# A minibinder on the strands of a DUF3127 protein

The binder covers a stretch of beta strands and their connecting loops on a DUF3127 domain-containing protein from Verrucomicrobiota. On this surface, aromatic rings lie among charged and polar side chains. The binder, 83 residues long, meets it mainly with two helices.

Target sequence: MYEMVGSVKLIEETQTFSSGFSKREFVITTEDKYPQDVKFEATKEKIEQVDRLKEGDHVKVSFNIRGNEYKGRYYVNLQAWKIENAGGEVSPSLDAAGGSSAPSGGGNLDDLEESPF

Starting binder sequence: GSYYNNSGVELDEAESFIRRVLKDEGYADYAVSVVEDSGPWVRIVFRLKKDPRKVYRYRVFNLSWKKVFDVLDRFFEAVEADQ

All structures and changes in binding here come from computer prediction, not laboratory measurement. Each round edits the reference, meaning the best binder so far, and is compared with it.

## The first helix

Q: What happens when arginine 19, in the binder's first helix, changes to leucine?

A: The edit is predicted to weaken binding, so the starting design remains the reference. Arg19 lies against the target's Phe17. With leucine, the binder cannot be placed reliably, which leaves no new contacts to interpret. The long arginine side chain may cover that ring better than a short, branched one.

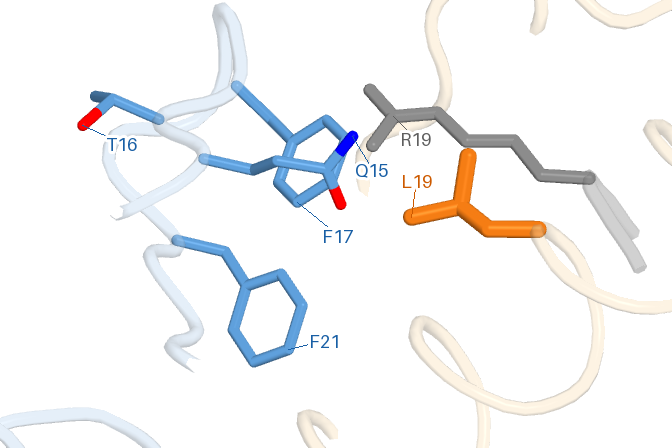
Arginine 19 to leucine, with the old side chain in gray, the new one in orange, and the target's Gln15, Thr16, Phe17 and Phe21 in blue. Each close-up shows one of several predicted models, with close polar atoms joined by dashes; the text counts only contacts that most of the models share.

Q: How does the same helix take glutamate 15 to alanine together with arginine 20 to lysine?

A: The pair is predicted to be harmful and is dropped. Glu15 touches the target's Phe17 and Ser18, hydrogen bonding to the serine's backbone and side chain. Arg20 rests on the target's Tyr75 and bonds to the backbone of its Val76. The variant has no dependable bound arrangement. Alanine cannot make glutamate's hydrogen bonds, a plausible cause, but this round does not separate the edits.

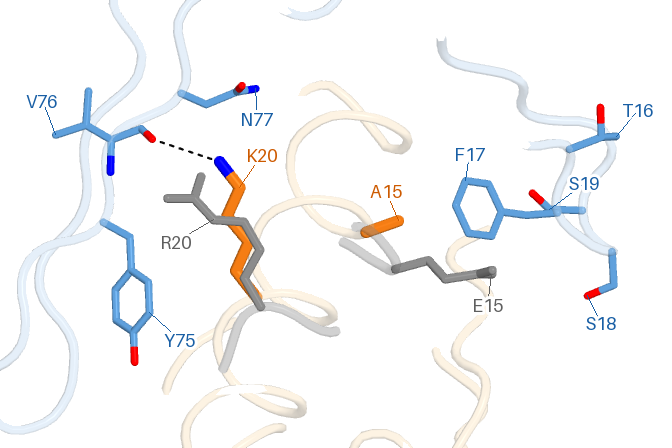
Glutamate 15 to alanine and arginine 20 to lysine, with target residues including Phe17, Ser18, Tyr75 and Val76.

Q: What about aspartate 12 to tyrosine, near the start of that helix?

A: This is predicted to stabilize the complex greatly, and it becomes the reference. Asp12 sits against the target's Phe17 and Phe21; Tyr12 keeps both and also reaches the target's Thr43. An aromatic ring probably suits this nonpolar patch better than a carboxylate, which is costly to shield from water. The gain comes even though the binder's Arg20 loses its bond to the target's Val76, and the binder's Asp73 its salt bridge to the target's Lys71.

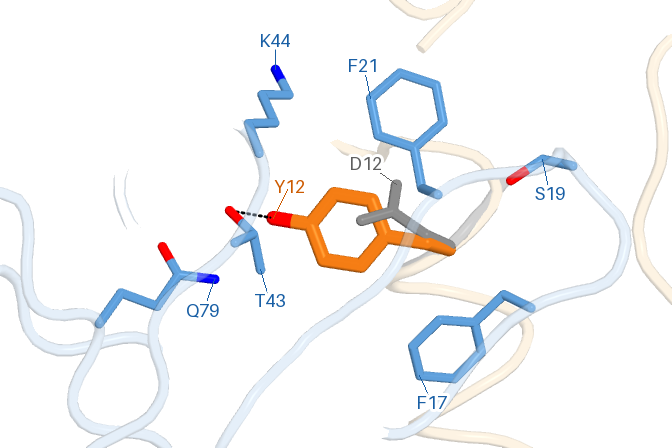
Aspartate 12 to tyrosine, with target residues including Phe17, Phe21 and Thr43.

## Around the target's tyrosines

Q: In the second helix, what follows from leucine 72 to phenylalanine?

A: The prediction is weaker binding, and Leu72 stays. Either side chain lies against the target's Tyr70, so the contacts do not explain the difference. The larger, stiffer ring may fit the space less comfortably.

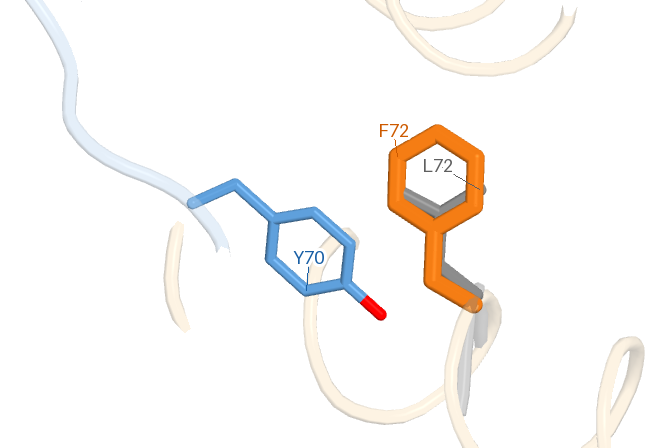
Leucine 72 to phenylalanine beside the target's Tyr70, with the old binder overlaid on the new pose.

Q: Suppose we change leucine 11 to aspartate and aspartate 24 to threonine, at opposite ends of the first helix?

A: Together they are predicted to be neutral, and the reference is unchanged. Leu11 rests on the target's Ser19, which Asp11 only grazes. Thr24 stays against the target's Arg73 but lacks aspartate's hydrogen bond to the target's Tyr75. Meanwhile, the binder's Arg20 regains its bond to the target's Val76 backbone. The lost contacts may be minor, or the gain may offset them.

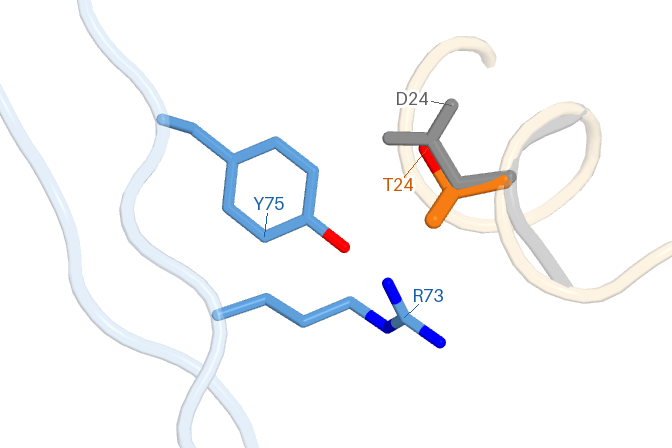
Aspartate 24 to threonine near the target's Arg73 and Tyr75, with the old binder overlaid on the new pose.

Q: What does arginine 20 to valine do in the middle of that helix?

A: It is predicted to be harmless, though it brings no gain and is not kept. Valine leans on the target's Tyr75, as arginine does. Nonpolar contact seems sufficient here, without a positive charge.

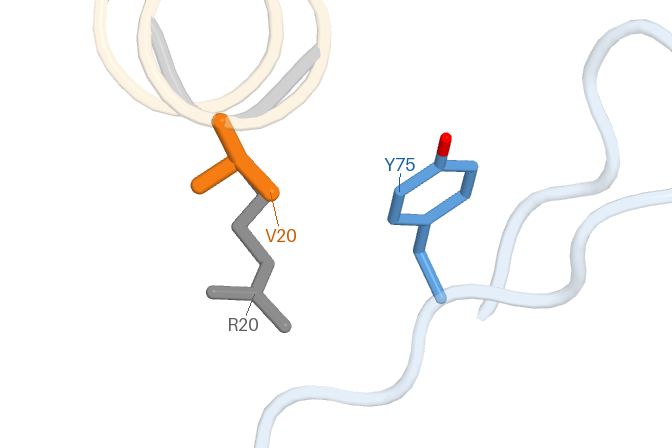
Arginine 20 to valine beside the target's Tyr75, with the old binder superimposed on the new pose.

## The target's Arg66 and Asn68, and the binder's periphery

Q: How does glutamate 13 to leucine, in the first helix, fare?

A: It is predicted to destabilize the complex and is set aside. Glu13 forms a salt bridge with the target's Arg66 and a hydrogen bond with its Gln79. Leucine still touches the arginine but can make neither bond, which suggests that this site rewards a complementary charge.

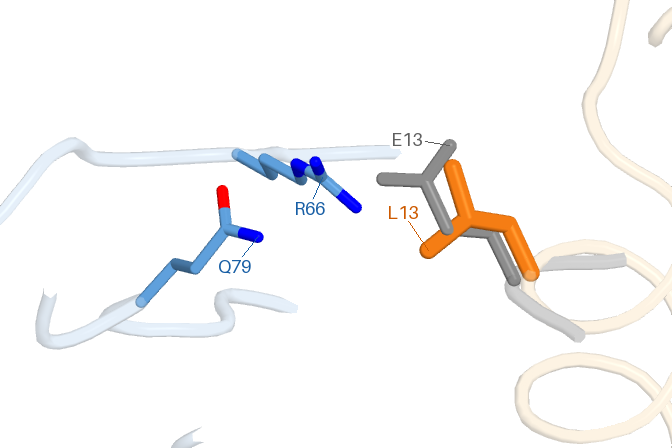
Glutamate 13 to leucine, with the target's Arg66 and Gln79.

Q: What comes of valine 34 to serine, in the binder's first strand, with tryptophan 65 to leucine, in its second helix?

A: The combination is predicted to be strongly deleterious, and neither edit is kept. Valine and serine alike only skim the target's Ser18 and Ser19. Trp65 lies against the target's Asn68, which the smaller leucine scarcely reaches. Losing the broad ring is a likely cause, although serine could also unsettle the binder's strand.

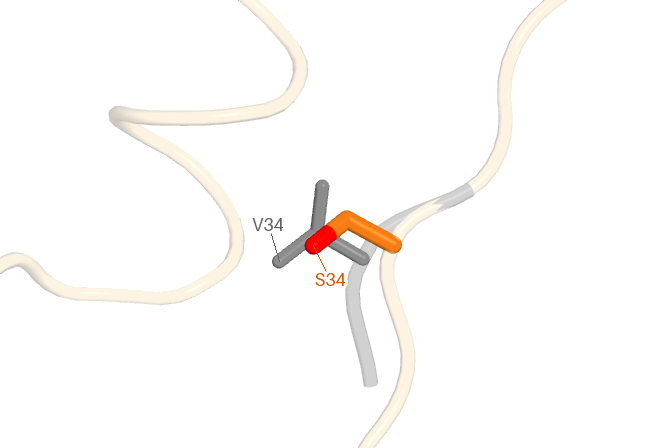
Valine 34 to serine, with no target residue near enough to draw.

Q: And glycine 1 to valine, at the binder's amino terminus?

A: The predicted effect is neutral, so the reference stands. Neither residue makes lasting contact with the target from this loop.

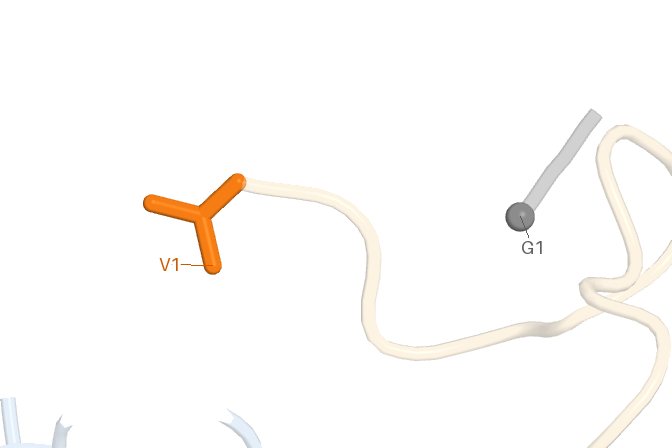
Glycine 1 to valine, with the old binder overlaid on the new pose and no target residue close enough to show.

Q: Within the second helix, what is the effect of tryptophan 65 to histidine plus aspartate 73 to alanine?

A: Binding is predicted to weaken sharply, and the pair is discarded. His65 hydrogen bonds to the target's Asn68 in place of tryptophan's packing. Asp73 hydrogen bonds to the target's Tyr70, partly through a backbone group, whereas Ala73 hardly meets it. Either loss could matter, and the new histidine bond evidently does not compensate.

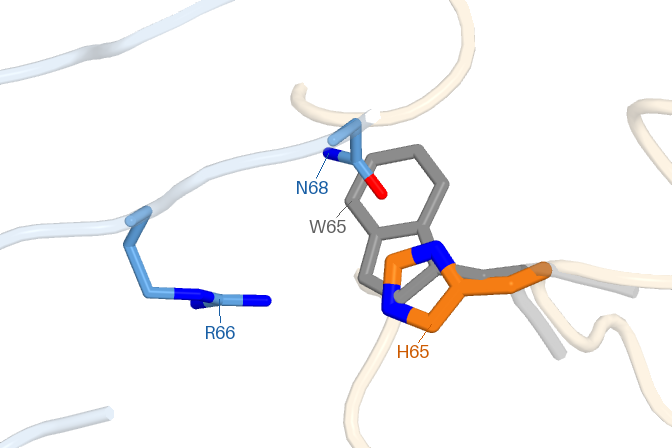
Tryptophan 65 to histidine, with the target's Arg66 and Asn68.

## Across both helices and the amino-terminal loop

Q: What if each helix takes an edit, glutamate 15 to glycine and phenylalanine 69 to isoleucine?

A: This is predicted to be very harmful, and the reference holds. Glu15 bonds to the target's Ser18, while Phe69 covers the target's Asn68 and Tyr70. The variant's placement is too uncertain to read contacts from. Glycine removes the bonding side chain and tends to loosen helices, and isoleucine branches close to the backbone, so both edits may contribute.

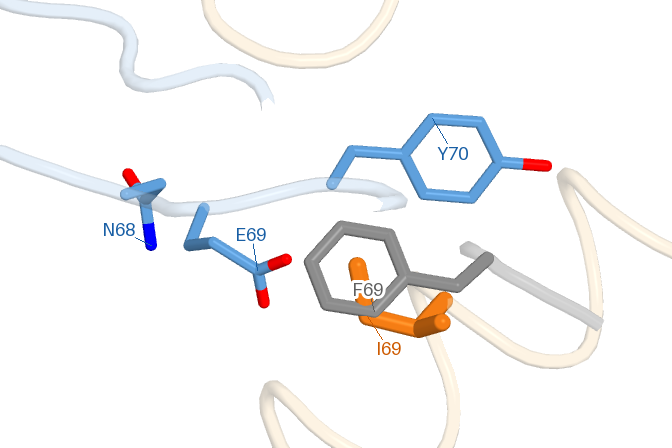
Phenylalanine 69 to isoleucine, with the target's Asn68, Glu69 and Tyr70.

Q: Back at the amino terminus, what does glycine 1 to tryptophan do?

A: It is predicted to leave binding about the same and is not carried forward. Like glycine, tryptophan finds no steady partner on the target, consistent with a position outside the interface.

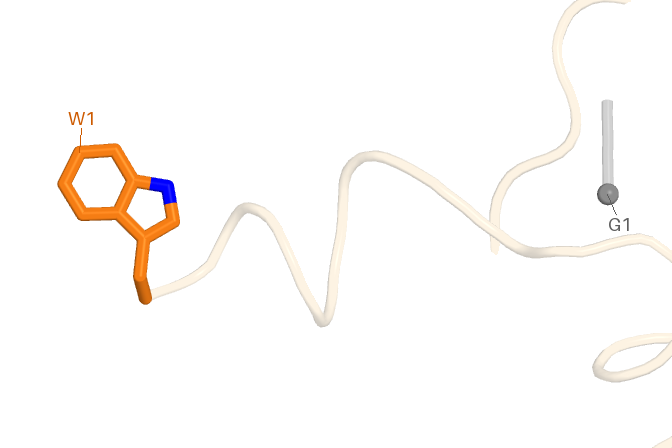
Glycine 1 to tryptophan, with the old binder superimposed on the new pose and no target residue within drawing range.

Q: How do glutamate 25 to tryptophan, in the first helix, and aspartate 73 to tryptophan, in the second, work out?

A: They are predicted to destabilize the complex severely and are dropped. Glu25 has a salt bridge to the target's Arg73; Trp25 instead lies against the target's Lys71 and Arg73 and hydrogen bonds to its Tyr75. Trp73 touches the target's Lys71 but keeps only the backbone hydrogen bond with its Tyr70. The binder shifts, and its Asp24 no longer rests on the target's Arg73. Perhaps the bulky rings displace it, while also removing acids that suit this positively charged region.

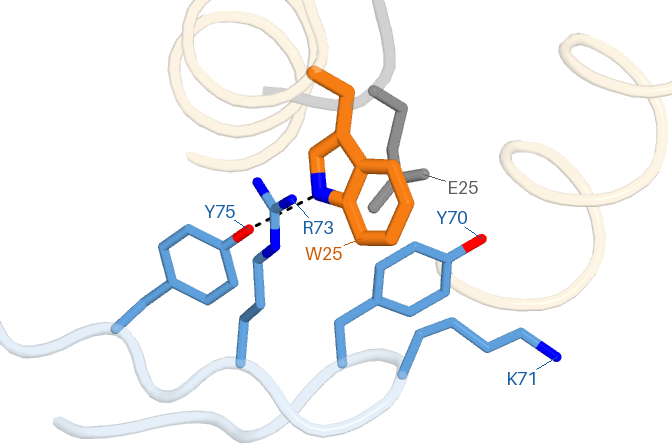
Glutamate 25 to tryptophan, with the target's Tyr70, Lys71, Arg73 and Tyr75.

Q: What results from serine 16 to aspartate, in the first helix, with phenylalanine 69 to methionine, in the second?

A: The pair is predicted to be beneficial, and both edits join Tyr12 in the reference. Ser16 touches the target's Phe17 and hydrogen bonds to its Lys23. Asp16 keeps the ring contact and forms a salt bridge with that lysine, despite the like charge of the target's Glu41 nearby. Met69 covers the target's Asn68 and Tyr70 as phenylalanine does, and the binder's Asp24 gains packing against the target's Tyr75. The salt bridge is an appealing explanation, but flexible methionine may also fit better, and neither edit is tested alone.

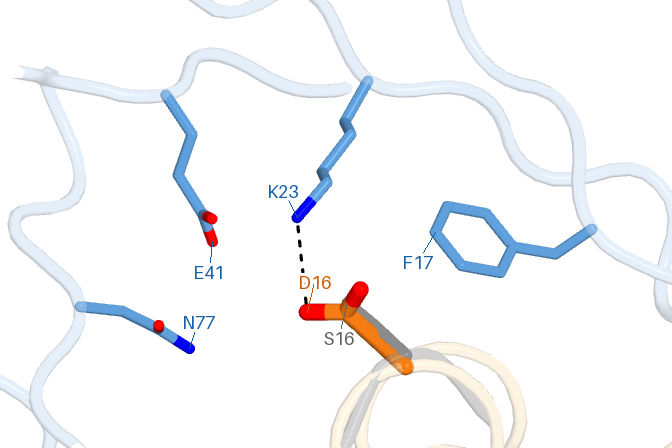
Serine 16 to aspartate, with the target's Phe17, Lys23, Glu41 and Asn77.

## The first helix and its neighboring loop

Q: Where do tyrosine 12 to glutamate and valine 21 to isoleucine, both in the first helix, lead?

A: They are predicted to be deleterious and are not adopted. Glu12 still meets the target's Phe17 and Phe21 and adds a salt bridge to its Lys44, but loses its Thr43. Ile21, like valine, touches the target's Tyr70 and Tyr75, while the binder's Asp24 loses its packing against the target's Arg73. The result fits the earlier preference for tyrosine over an acid at position 12, though isoleucine may share responsibility.

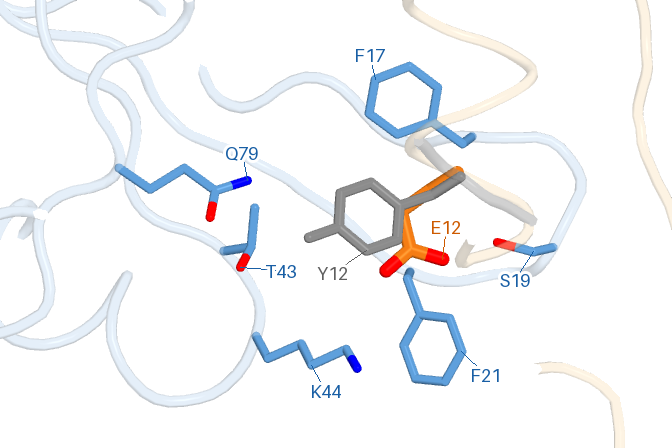
Tyrosine 12 to glutamate, with target residues including Phe17, Phe21, Thr43 and Lys44.

Q: What happens with glutamate 15 to methionine, a turn along from position 12?

A: A large weakening of binding is predicted, so Glu15 stays. Methionine keeps contact with the target's Phe17 but loses the packing and hydrogen bonds at its Ser18. The binder moves: its Leu11 leaves the target's Ser19, and its Tyr12 and Asp16 leave the target's Phe17. New contacts, from Arg20 to the target's Asn77 and from Asp24 to the target's Arg73 by a salt bridge, do not make up for this. Glu15 probably anchors the helix, which fits the poor showing of the alanine and glycine variants too.

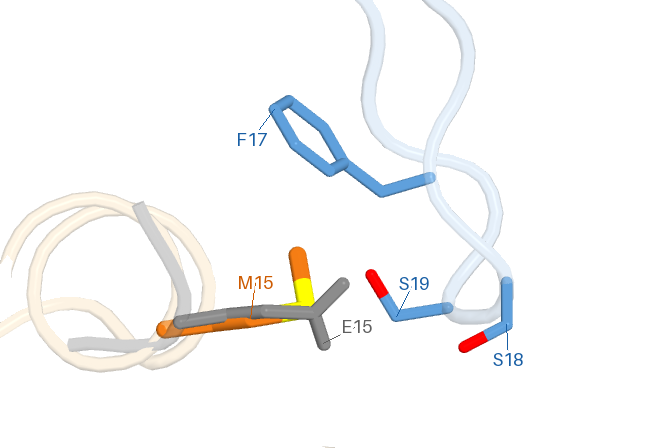
Glutamate 15 to methionine, with the target's Phe17, Ser18 and Ser19.

Q: How does this helix respond to aspartate 16 to leucine with aspartate 24 to histidine?

A: The edits are predicted to be highly harmful, and both aspartates remain. Leu16 touches the target's Phe17 and Lys23 but cannot form the salt bridge. His24 stays against the target's Arg73 and hydrogen bonds to it, but gives up the packing and bond to the target's Tyr75. Threonine was tolerated at position 24 in an earlier pair, so suspicion leans toward position 16, although histidine could bring its own cost.

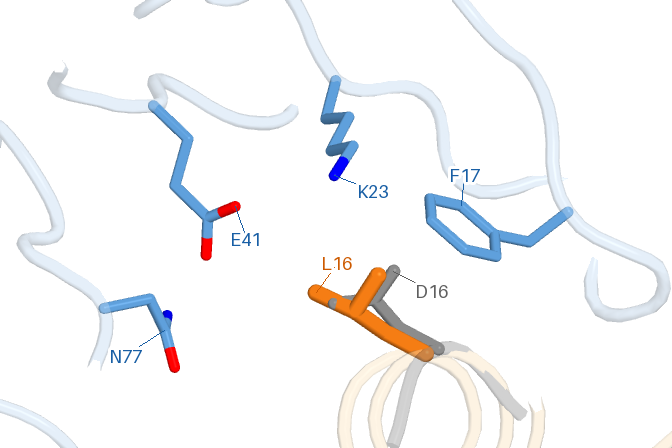
Aspartate 16 to leucine, with the target's Phe17, Lys23, Glu41 and Asn77.

Q: What about valine 9 to proline, in the loop before the first helix?

A: It is predicted to be neutral and is not kept. Neither residue holds a steady contact with the target. The binder's placement shifts, for reasons these contacts do not reveal.

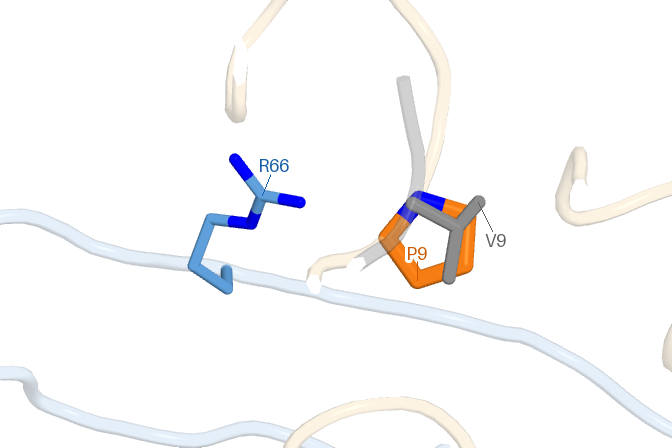
Valine 9 to proline, with the target's Arg66.

## The whole interface

The best design carries aspartate 12 to tyrosine, serine 16 to aspartate and phenylalanine 69 to methionine. It is predicted to bind far better than the start, and its interface is modelled with confidence.

Final binder sequence: GSYYNNSGVELYEAEDFIRRVLKDEGYADYAVSVVEDSGPWVRIVFRLKKDPRKVYRYRVFNLSWKKVMDVLDRFFEAVEADQ

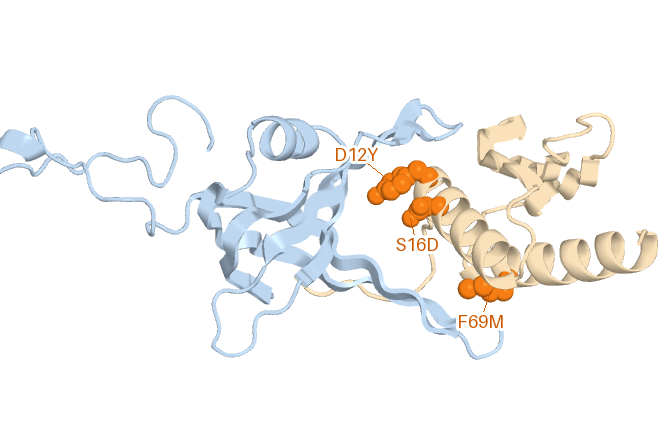
The final complex, with the target in pale blue, the binder in pale orange, and side chains that differ from the start as orange spheres.

On the binder's first helix, the predictions favor tyrosine at position 12, against the target's Phe17, Phe21 and Thr43. They favor glutamate at 15 to hydrogen bond with the target's Ser18, glutamate at 13 to pair with its Arg66, and arginine over leucine at 19. On the second helix, leucine is preferred to phenylalanine at 72, beside the target's Tyr70. Single edits support each of these choices.

Paired edits suggest, less firmly, aspartate at 16 facing the target's Lys23, glutamate at 25 facing its Arg73, and tryptophan at 65, methionine at 69 and aspartate at 73 along its Asn68 and Tyr70. Binder positions 1, 9 and 20 tolerate the single edits tried, and 11 and 24 tolerate a joint one.

The predictions disfavor replacing well-partnered acids with nonpolar residues, putting an acid at position 12, and adding bulky rings near the target's Tyr70 and Lys71. They favor a binder that covers the target's aromatic rings while meeting the neighboring polar groups with matching charges and hydrogen bonds.